Interviewer: The target is excinuclease ABC subunit C from Cyanophyceae, or a domain of it: MQLEEEAQTILNRLSLMPFDECYPLSREFRNMPAVGGLYAVRHRAEGILYIGLAVSLRRRFRDNGHKAFFWAFLDCYSPFDIRIAVELLTIQSFREGDRLETLMIRSAQPRYNVRKKREE

The starting minibinder has 63 residues: MSENETEEERRRRKEEYRKRAIALLRRWIAMVDAAEYDSPEEKEVAEEIRKYLEDQLEQAKAQ

The predicted pose of the binder on its target:
Amino acid sequence: MQLEEEAQTILNRLSLMPFDECYPLSREFRNMPAVGGLYAVRHRAEGILYIGLAVSLRRRFRDNGHKAFFWAFLDCYSPFDIRIAVELLTIQSFREGDRLETLMIRSAQPRYNVRKKREE
Amino acid sequence: MSENETEEERRRRKEEYRKRAIALLRRWIAMVDAAEYDSPEEKEVAEEIRKYLEDQLEQAKAQ
């Protein structure tokens, strides 16, 4: 109940966040919080493409790129149609972050999480 | 499963992804450069996207 319900609640928030309120690609992701959280790489029309967890959301997308963006290009998506929805986690919730991420991925089966697992 | 892969195979796969990433980043930059915008605000967003992609390209090339 507790953790599974929380994961679904977060997933719903990430899925339903208006696209224009999600973070676009931007230099150094300066407007993105430098704290821990869950995130969804969103496509304007296709929905959630990838779900992940980061200790620093800003650093996750600034440094060394993100594999989901390369897959988005392979699927012929425009960079204008890719944004990031985030869910900041409290310190308490972050302790369960790996399990929340796993439950959300299991529930949503985002195509790039599936692709990553297939390549591992 | 990953333990069955040799170090050489892992290195080759990583380099292949790196080369592919560089090519894809260049094409995404070209897509941004070819786009037409209706407003100054849209152009500013496009410029920020381009700057991000350029930084990613330089990082990938430096690896």

What is the site like?

Designer: It combines hydrophobic target residues in helices (F69, F70, F73) and loops (P24, L25, P79, F80) with polar stretches around S26 and N64. Every structure and outcome here is a computed prediction, untested by experiment. The starting binder has no reliable placement on the target.

Interviewer: Does M to P at position 31 of the binder strengthen or weaken binding?

Designer: It is predicted to weaken it. Neither version docks convincingly, so contacts offer no explanation, though proline may disrupt the first helix.

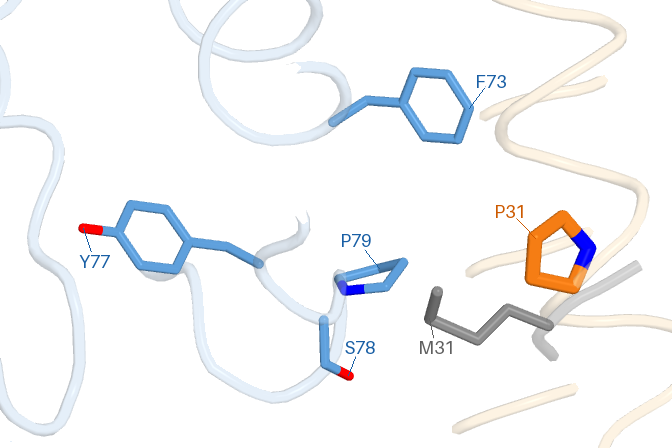
M to P at position 31 near target S78 and P79, with the old side chain gray, the new orange and target residues blue. Each close-up shows one of several predicted models, with close polar atoms joined by dashes; only those that persist from model to model count as bonds in the text.

Interviewer: How does V to L at position 45 rank against the start?

Designer: Its predicted binding is stronger. The binder now takes a defined position, with this second-helix leucine against target P24, perhaps thanks to its longer reach. This becomes the running best.

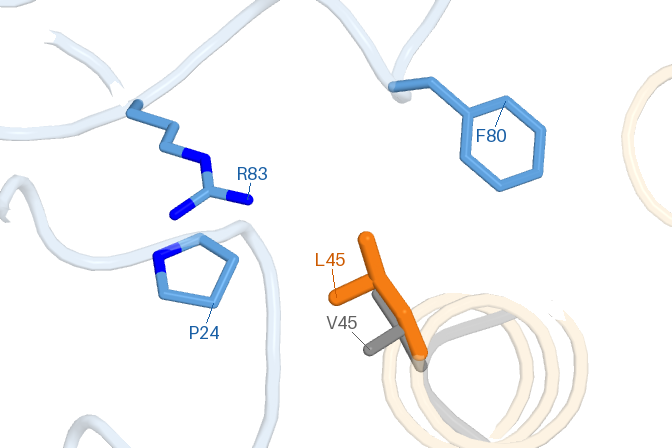
V to L at position 45, with target P24, F80 and R83.

Interviewer: Does W to Y at position 28 make the association less stable?

Designer: Yes, in the prediction. This first-helix tryptophan touches target L25, A72, F73 and P79 and hydrogen-bonds to the Y77 backbone. With the smaller tyrosine, docking becomes uncertain.

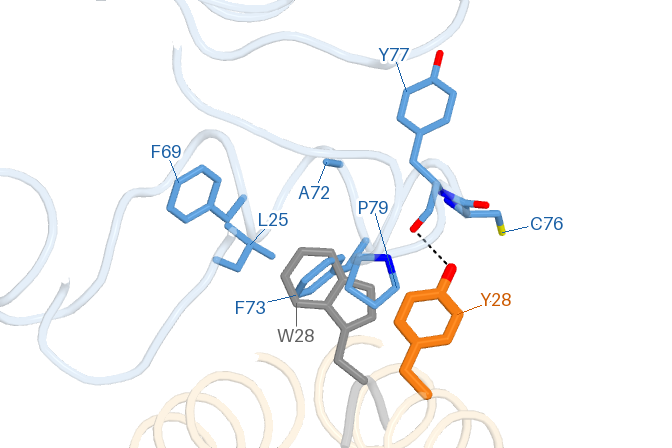
W to Y at position 28, with target L25, F73, Y77 and P79.

Interviewer: With Q to E at position 59, does binding drop?

Designer: Yes, predicted binding drops. The second-helix glutamine hydrogen-bonds to the backbone of target N64. Glutamate cannot donate a hydrogen bond, which may be why the binder loses its clear placement.

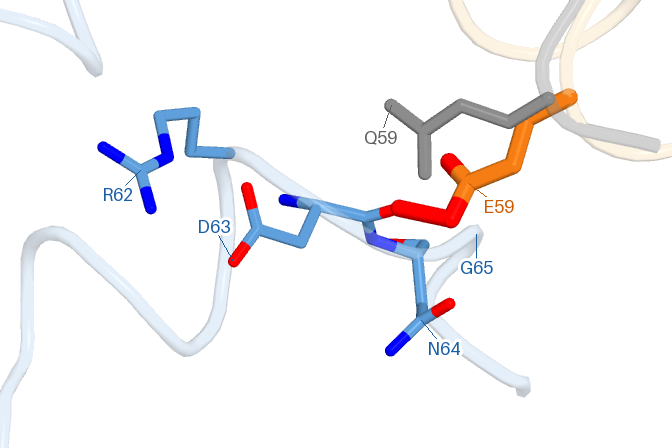
Q to E at position 59, with target R62 through G65.

Interviewer: Does Y to Q at position 17 help or hurt?

Designer: It is expected to hurt binding, and the docking turns unreliable. The first-helix tyrosine has no consistent target partner at this stage, so contacts leave the cause open.

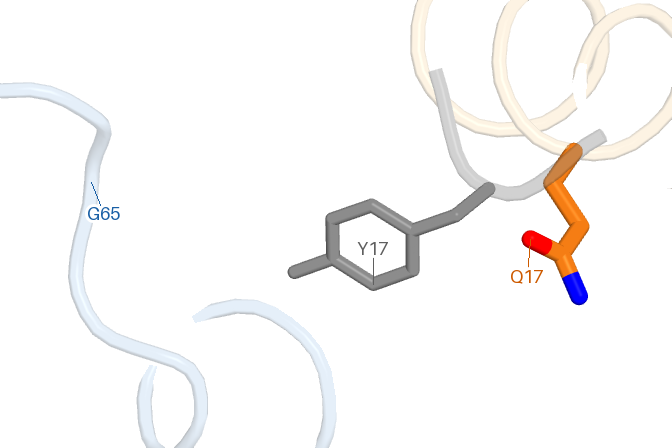
Y to Q at position 17, with target G65.

Interviewer: Which binds more strongly, I to L at position 49 or the running best?

Designer: The running best, as modelled. Isoleucine on the second helix rests against target P79 and F80, while leucine yields no dependable arrangement. Both are hydrophobic, so shape probably matters.

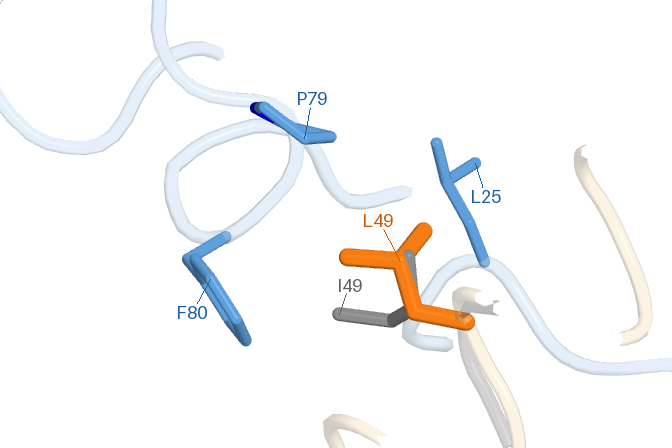
I to L at position 49, with target L25, P79 and F80.

Interviewer: Does L to G at position 24 destabilize the complex?

Designer: No, it is predicted to become far more stable. Leucine on the first helix contacts target F70, F73 and L74, whereas glycine only grazes F73, and binder E48 gains a hydrogen bond to target S26. Removing bulk may let the whole binder seat better. The mutation is carried forward.

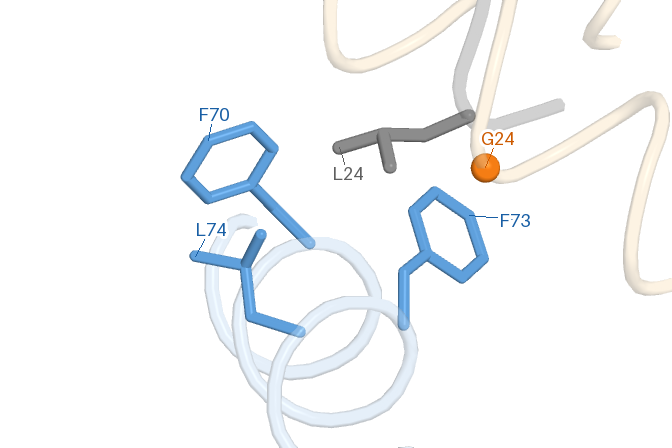
L to G at position 24, with target F70, F73 and L74.

Interviewer: Does binding fall with E to H at position 48?

Designer: Yes, computed binding falls. The second-helix glutamate's bond to target S26 gives way to glancing contacts with L25 through E28. Binder L53 picks up target P79, but binder I49 loses target L25 and P79, suggesting a shifted helix.

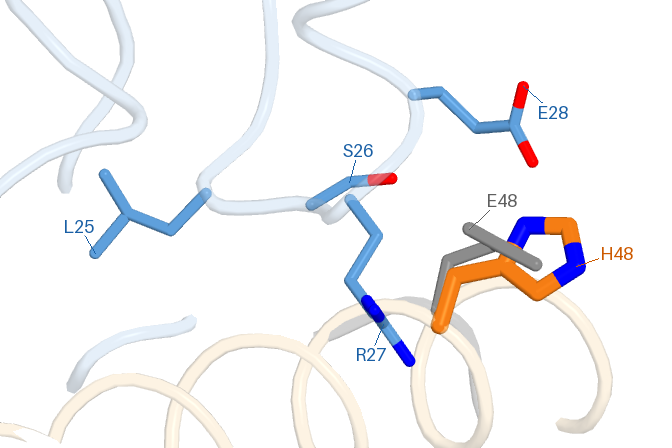
E to H at position 48, with target L25 through E28.

Interviewer: Is Q to A at position 56 expected to strengthen or weaken binding?

Designer: To weaken it, the prediction says. This second-helix glutamine hydrogen-bonds to the target backbone at R62 and G65, which alanine's side chain cannot do. Binder Y52 and Q59 also lose bonds to target F61 and R62, respectively.

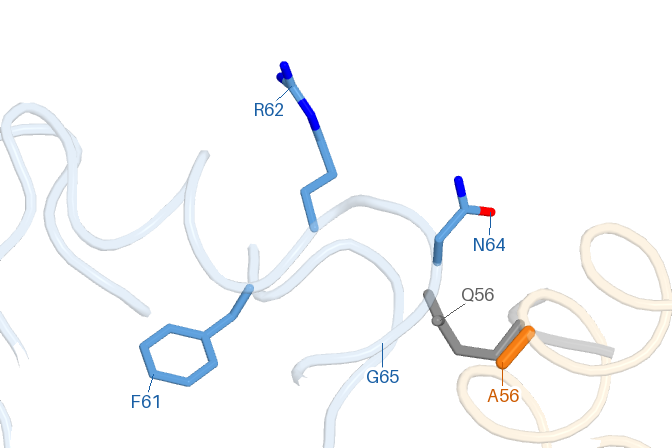
Q to A at position 56, with target F61, R62 and G65.

Interviewer: With binder G24 in place, how does W to Y at position 28 rank?

Designer: Far below the running best in predicted binding. Tyrosine hydrogen-bonds to the target backbone at F73 and Y77 but gives up tryptophan's contacts with L25, S78 and I82. A single ring apparently underfills the pocket.

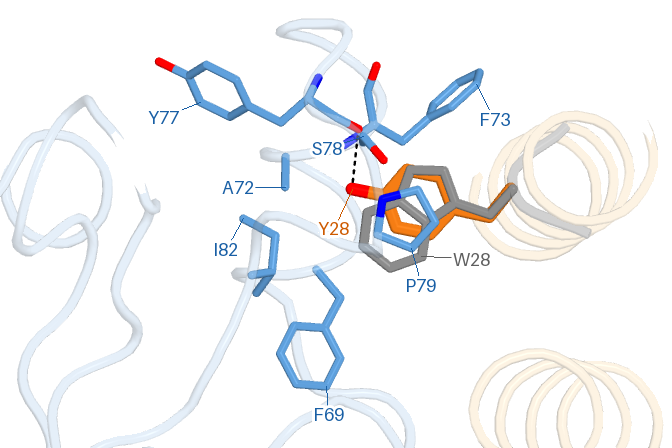
W to Y at position 28, with target F73, Y77, S78 and I82.

Interviewer: Does M to Q at position 31 loosen the association?

Designer: Yes, the modelled association is less stable. Methionine lies against target S78 and P79, and glutamine keeps only P79. A polar amide may suit this patch less well.

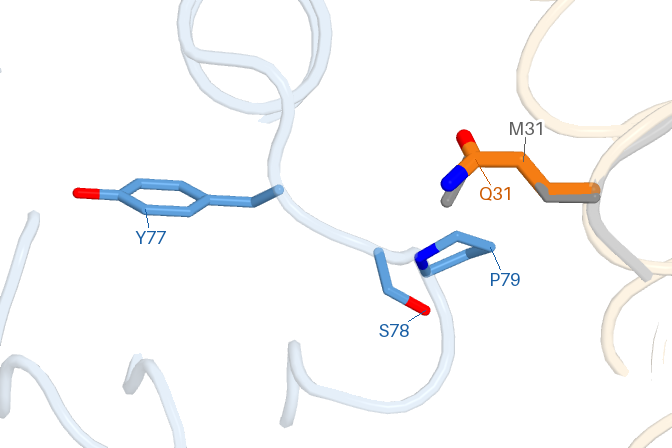
M to Q at position 31, with target Y77, S78 and P79.

Interviewer: Judge R to I at position 20. Does binding drop?

Designer: No, predicted binding holds steady. Either first-helix side chain leans on target F70, so the charge seems dispensable. The running best keeps arginine.

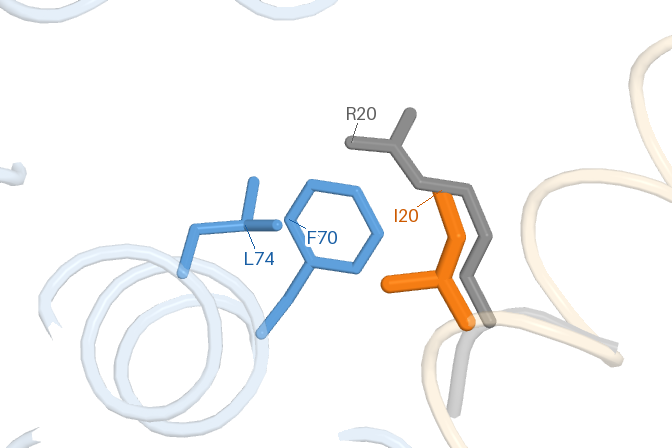
R to I at position 20, with target F70 and L74.

Interviewer: Which way does I to K at position 49 move binding?

Designer: It is predicted to weaken it greatly. Isoleucine now sits among target L25, P79 and F80, and lysine leaves no trustworthy docking. Burying a charge there is probably costly.

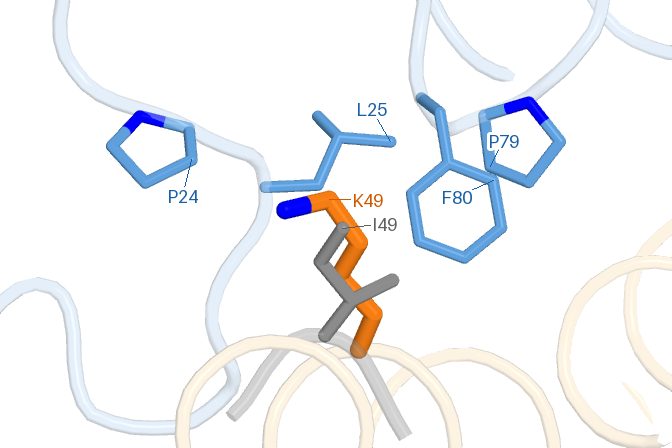
I to K at position 49, with target L25, P79 and F80.

Interviewer: Rank E to L at position 48 against the running best.

Designer: The running best is predicted to bind far more strongly. Leucine touches target E28 but cannot hydrogen-bond to S26, and binder I49 again loses target L25 and P79. Together with the histidine round, this suggests glutamate holds the helix in register.

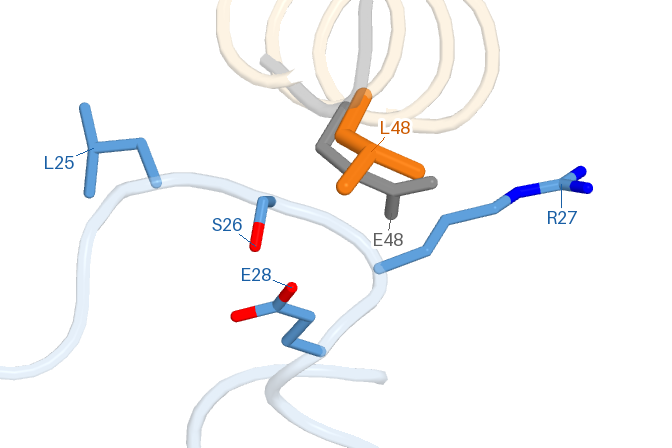
E to L at position 48, with target L25 through E28.

Interviewer: Does K to Q at position 51 make the association less stable?

Designer: No, computed stability is about the same. Both residues contact target R27 from the second helix, and the running best is unchanged.

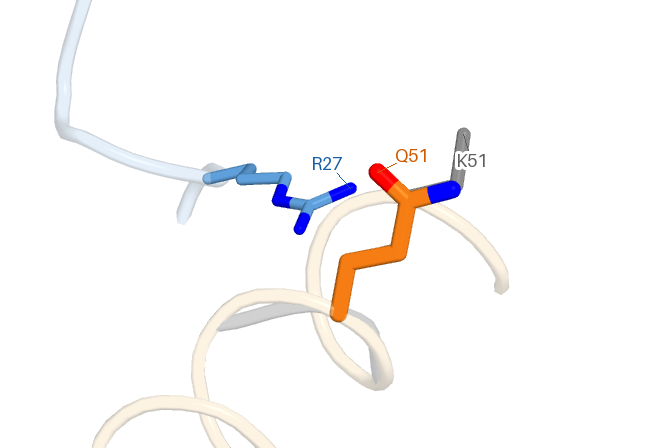
K to Q at position 51, with target R27.

Interviewer: Does binding decline with Q to Y at position 63?

Designer: Yes, it is predicted to. The binder's terminal glutamine brushes target N64, and tyrosine finds no lasting partner. Binder E48 even gains a salt bridge with target R30, so the contacts don't explain the loss.

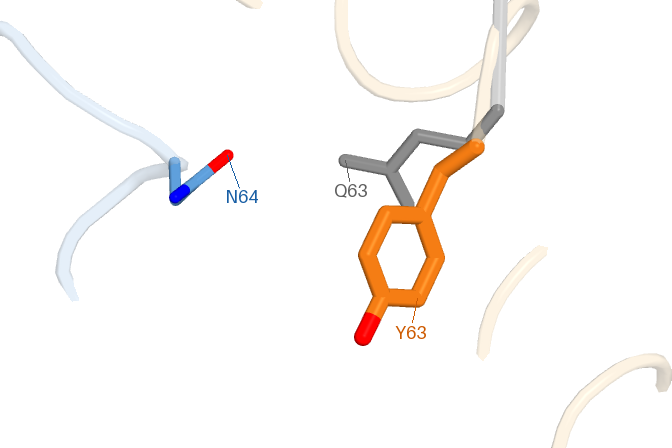
Q to Y at position 63, with target N64.

Interviewer: Does G to A at position 24 strengthen or weaken binding?

Designer: Predicted binding weakens sharply. Where glycine skims target F73, alanine presses on F70 and F73. Binder R27 loses its bond to the target F73 backbone, and binder W28 loses target I82. Even a methyl group seems to prop the surfaces apart.

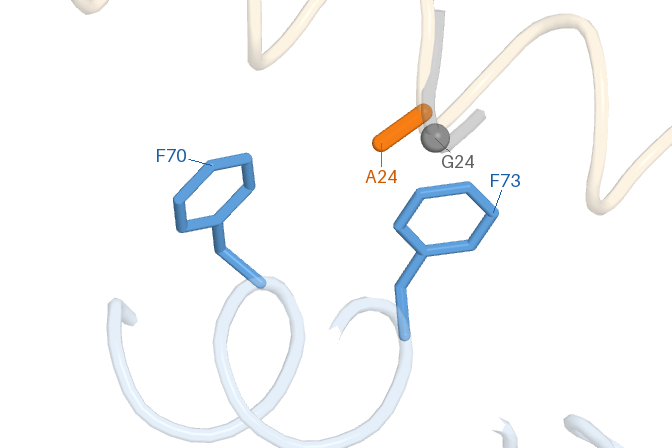
G to A at position 24, with target F70 and F73.

Interviewer: How does Y to W at position 52 compare with the running best?

Designer: The running best has the stronger predicted binding. Both rings reach target L25, S26, F29 and F69 from the second helix, but only tyrosine hydrogen-bonds to the F61 backbone. Binder E48 and I49 also lose contacts, perhaps displaced by the larger ring.

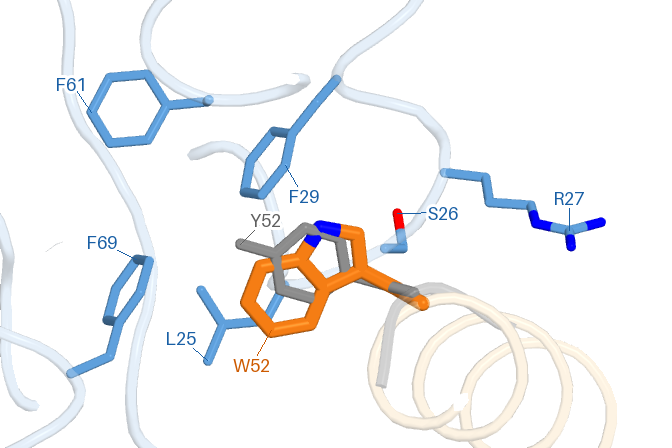
Y to W at position 52, with target L25, F29, F61 and F69.

Interviewer: Does K to A at position 51 destabilize the association?

Designer: No, the modelled association becomes more stable, and the mutation is kept. Alanine still touches target R27. Binder D55 loses its salt bridge to that arginine, but binder E48 gains bridges to both it and target R30. Since glutamine makes little difference, small size probably matters more than removing the charge.

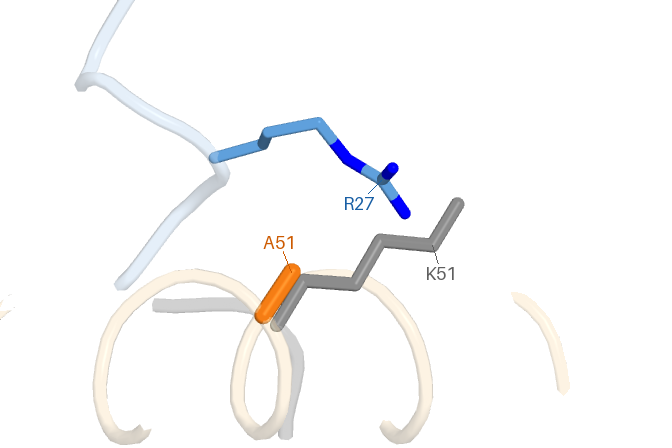
K to A at position 51, with target R27.

Interviewer: Which design ranks highest overall?

Designer: The one combining L to G at position 24, V to L at position 45 and K to A at position 51. It has a confidently modelled interface and is predicted to bind far better than the start: MSENETEEERRRRKEEYRKRAIAGLRRWIAMVDAAEYDSPEEKELAEEIRAYLEDQLEQAKAQ

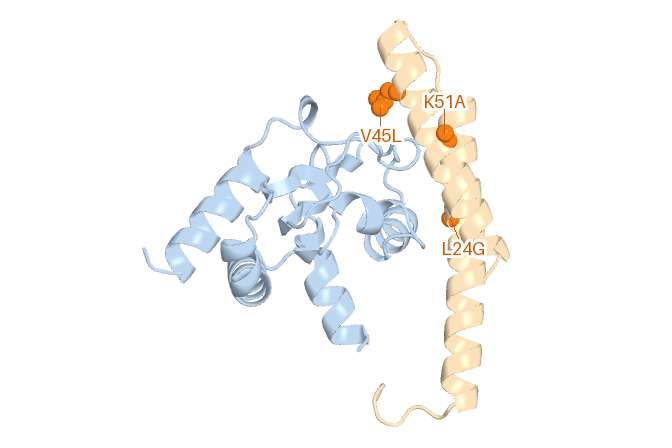
The final complex, with the target pale blue, the binder pale orange and side chains that differ from the start as orange spheres.

Interviewer: What does this target want from a binder?

Designer: The predictions favor a closely fitted hydrophobic center: binder W28 between target L25, F73 and P79, binder I49 against target P79 and F80, and binder M31 and L45 alongside. Around it, they favor polar groups with specific partners. Binder E48 engages target S26, R27 and R30, while binder Y52, Q56 and Q59 hydrogen-bond to the target backbone between F61 and G65.

They also favor leaving room, with glycine at binder position 24 and alanine at 51, and keeping Y17, which ends up against target K67 and F70. Binder position 20 tolerates isoleucine. The changes to avoid most are added bulk at 24, a smaller ring at 28, a hydrophobic replacement at 48 and a charge at 49.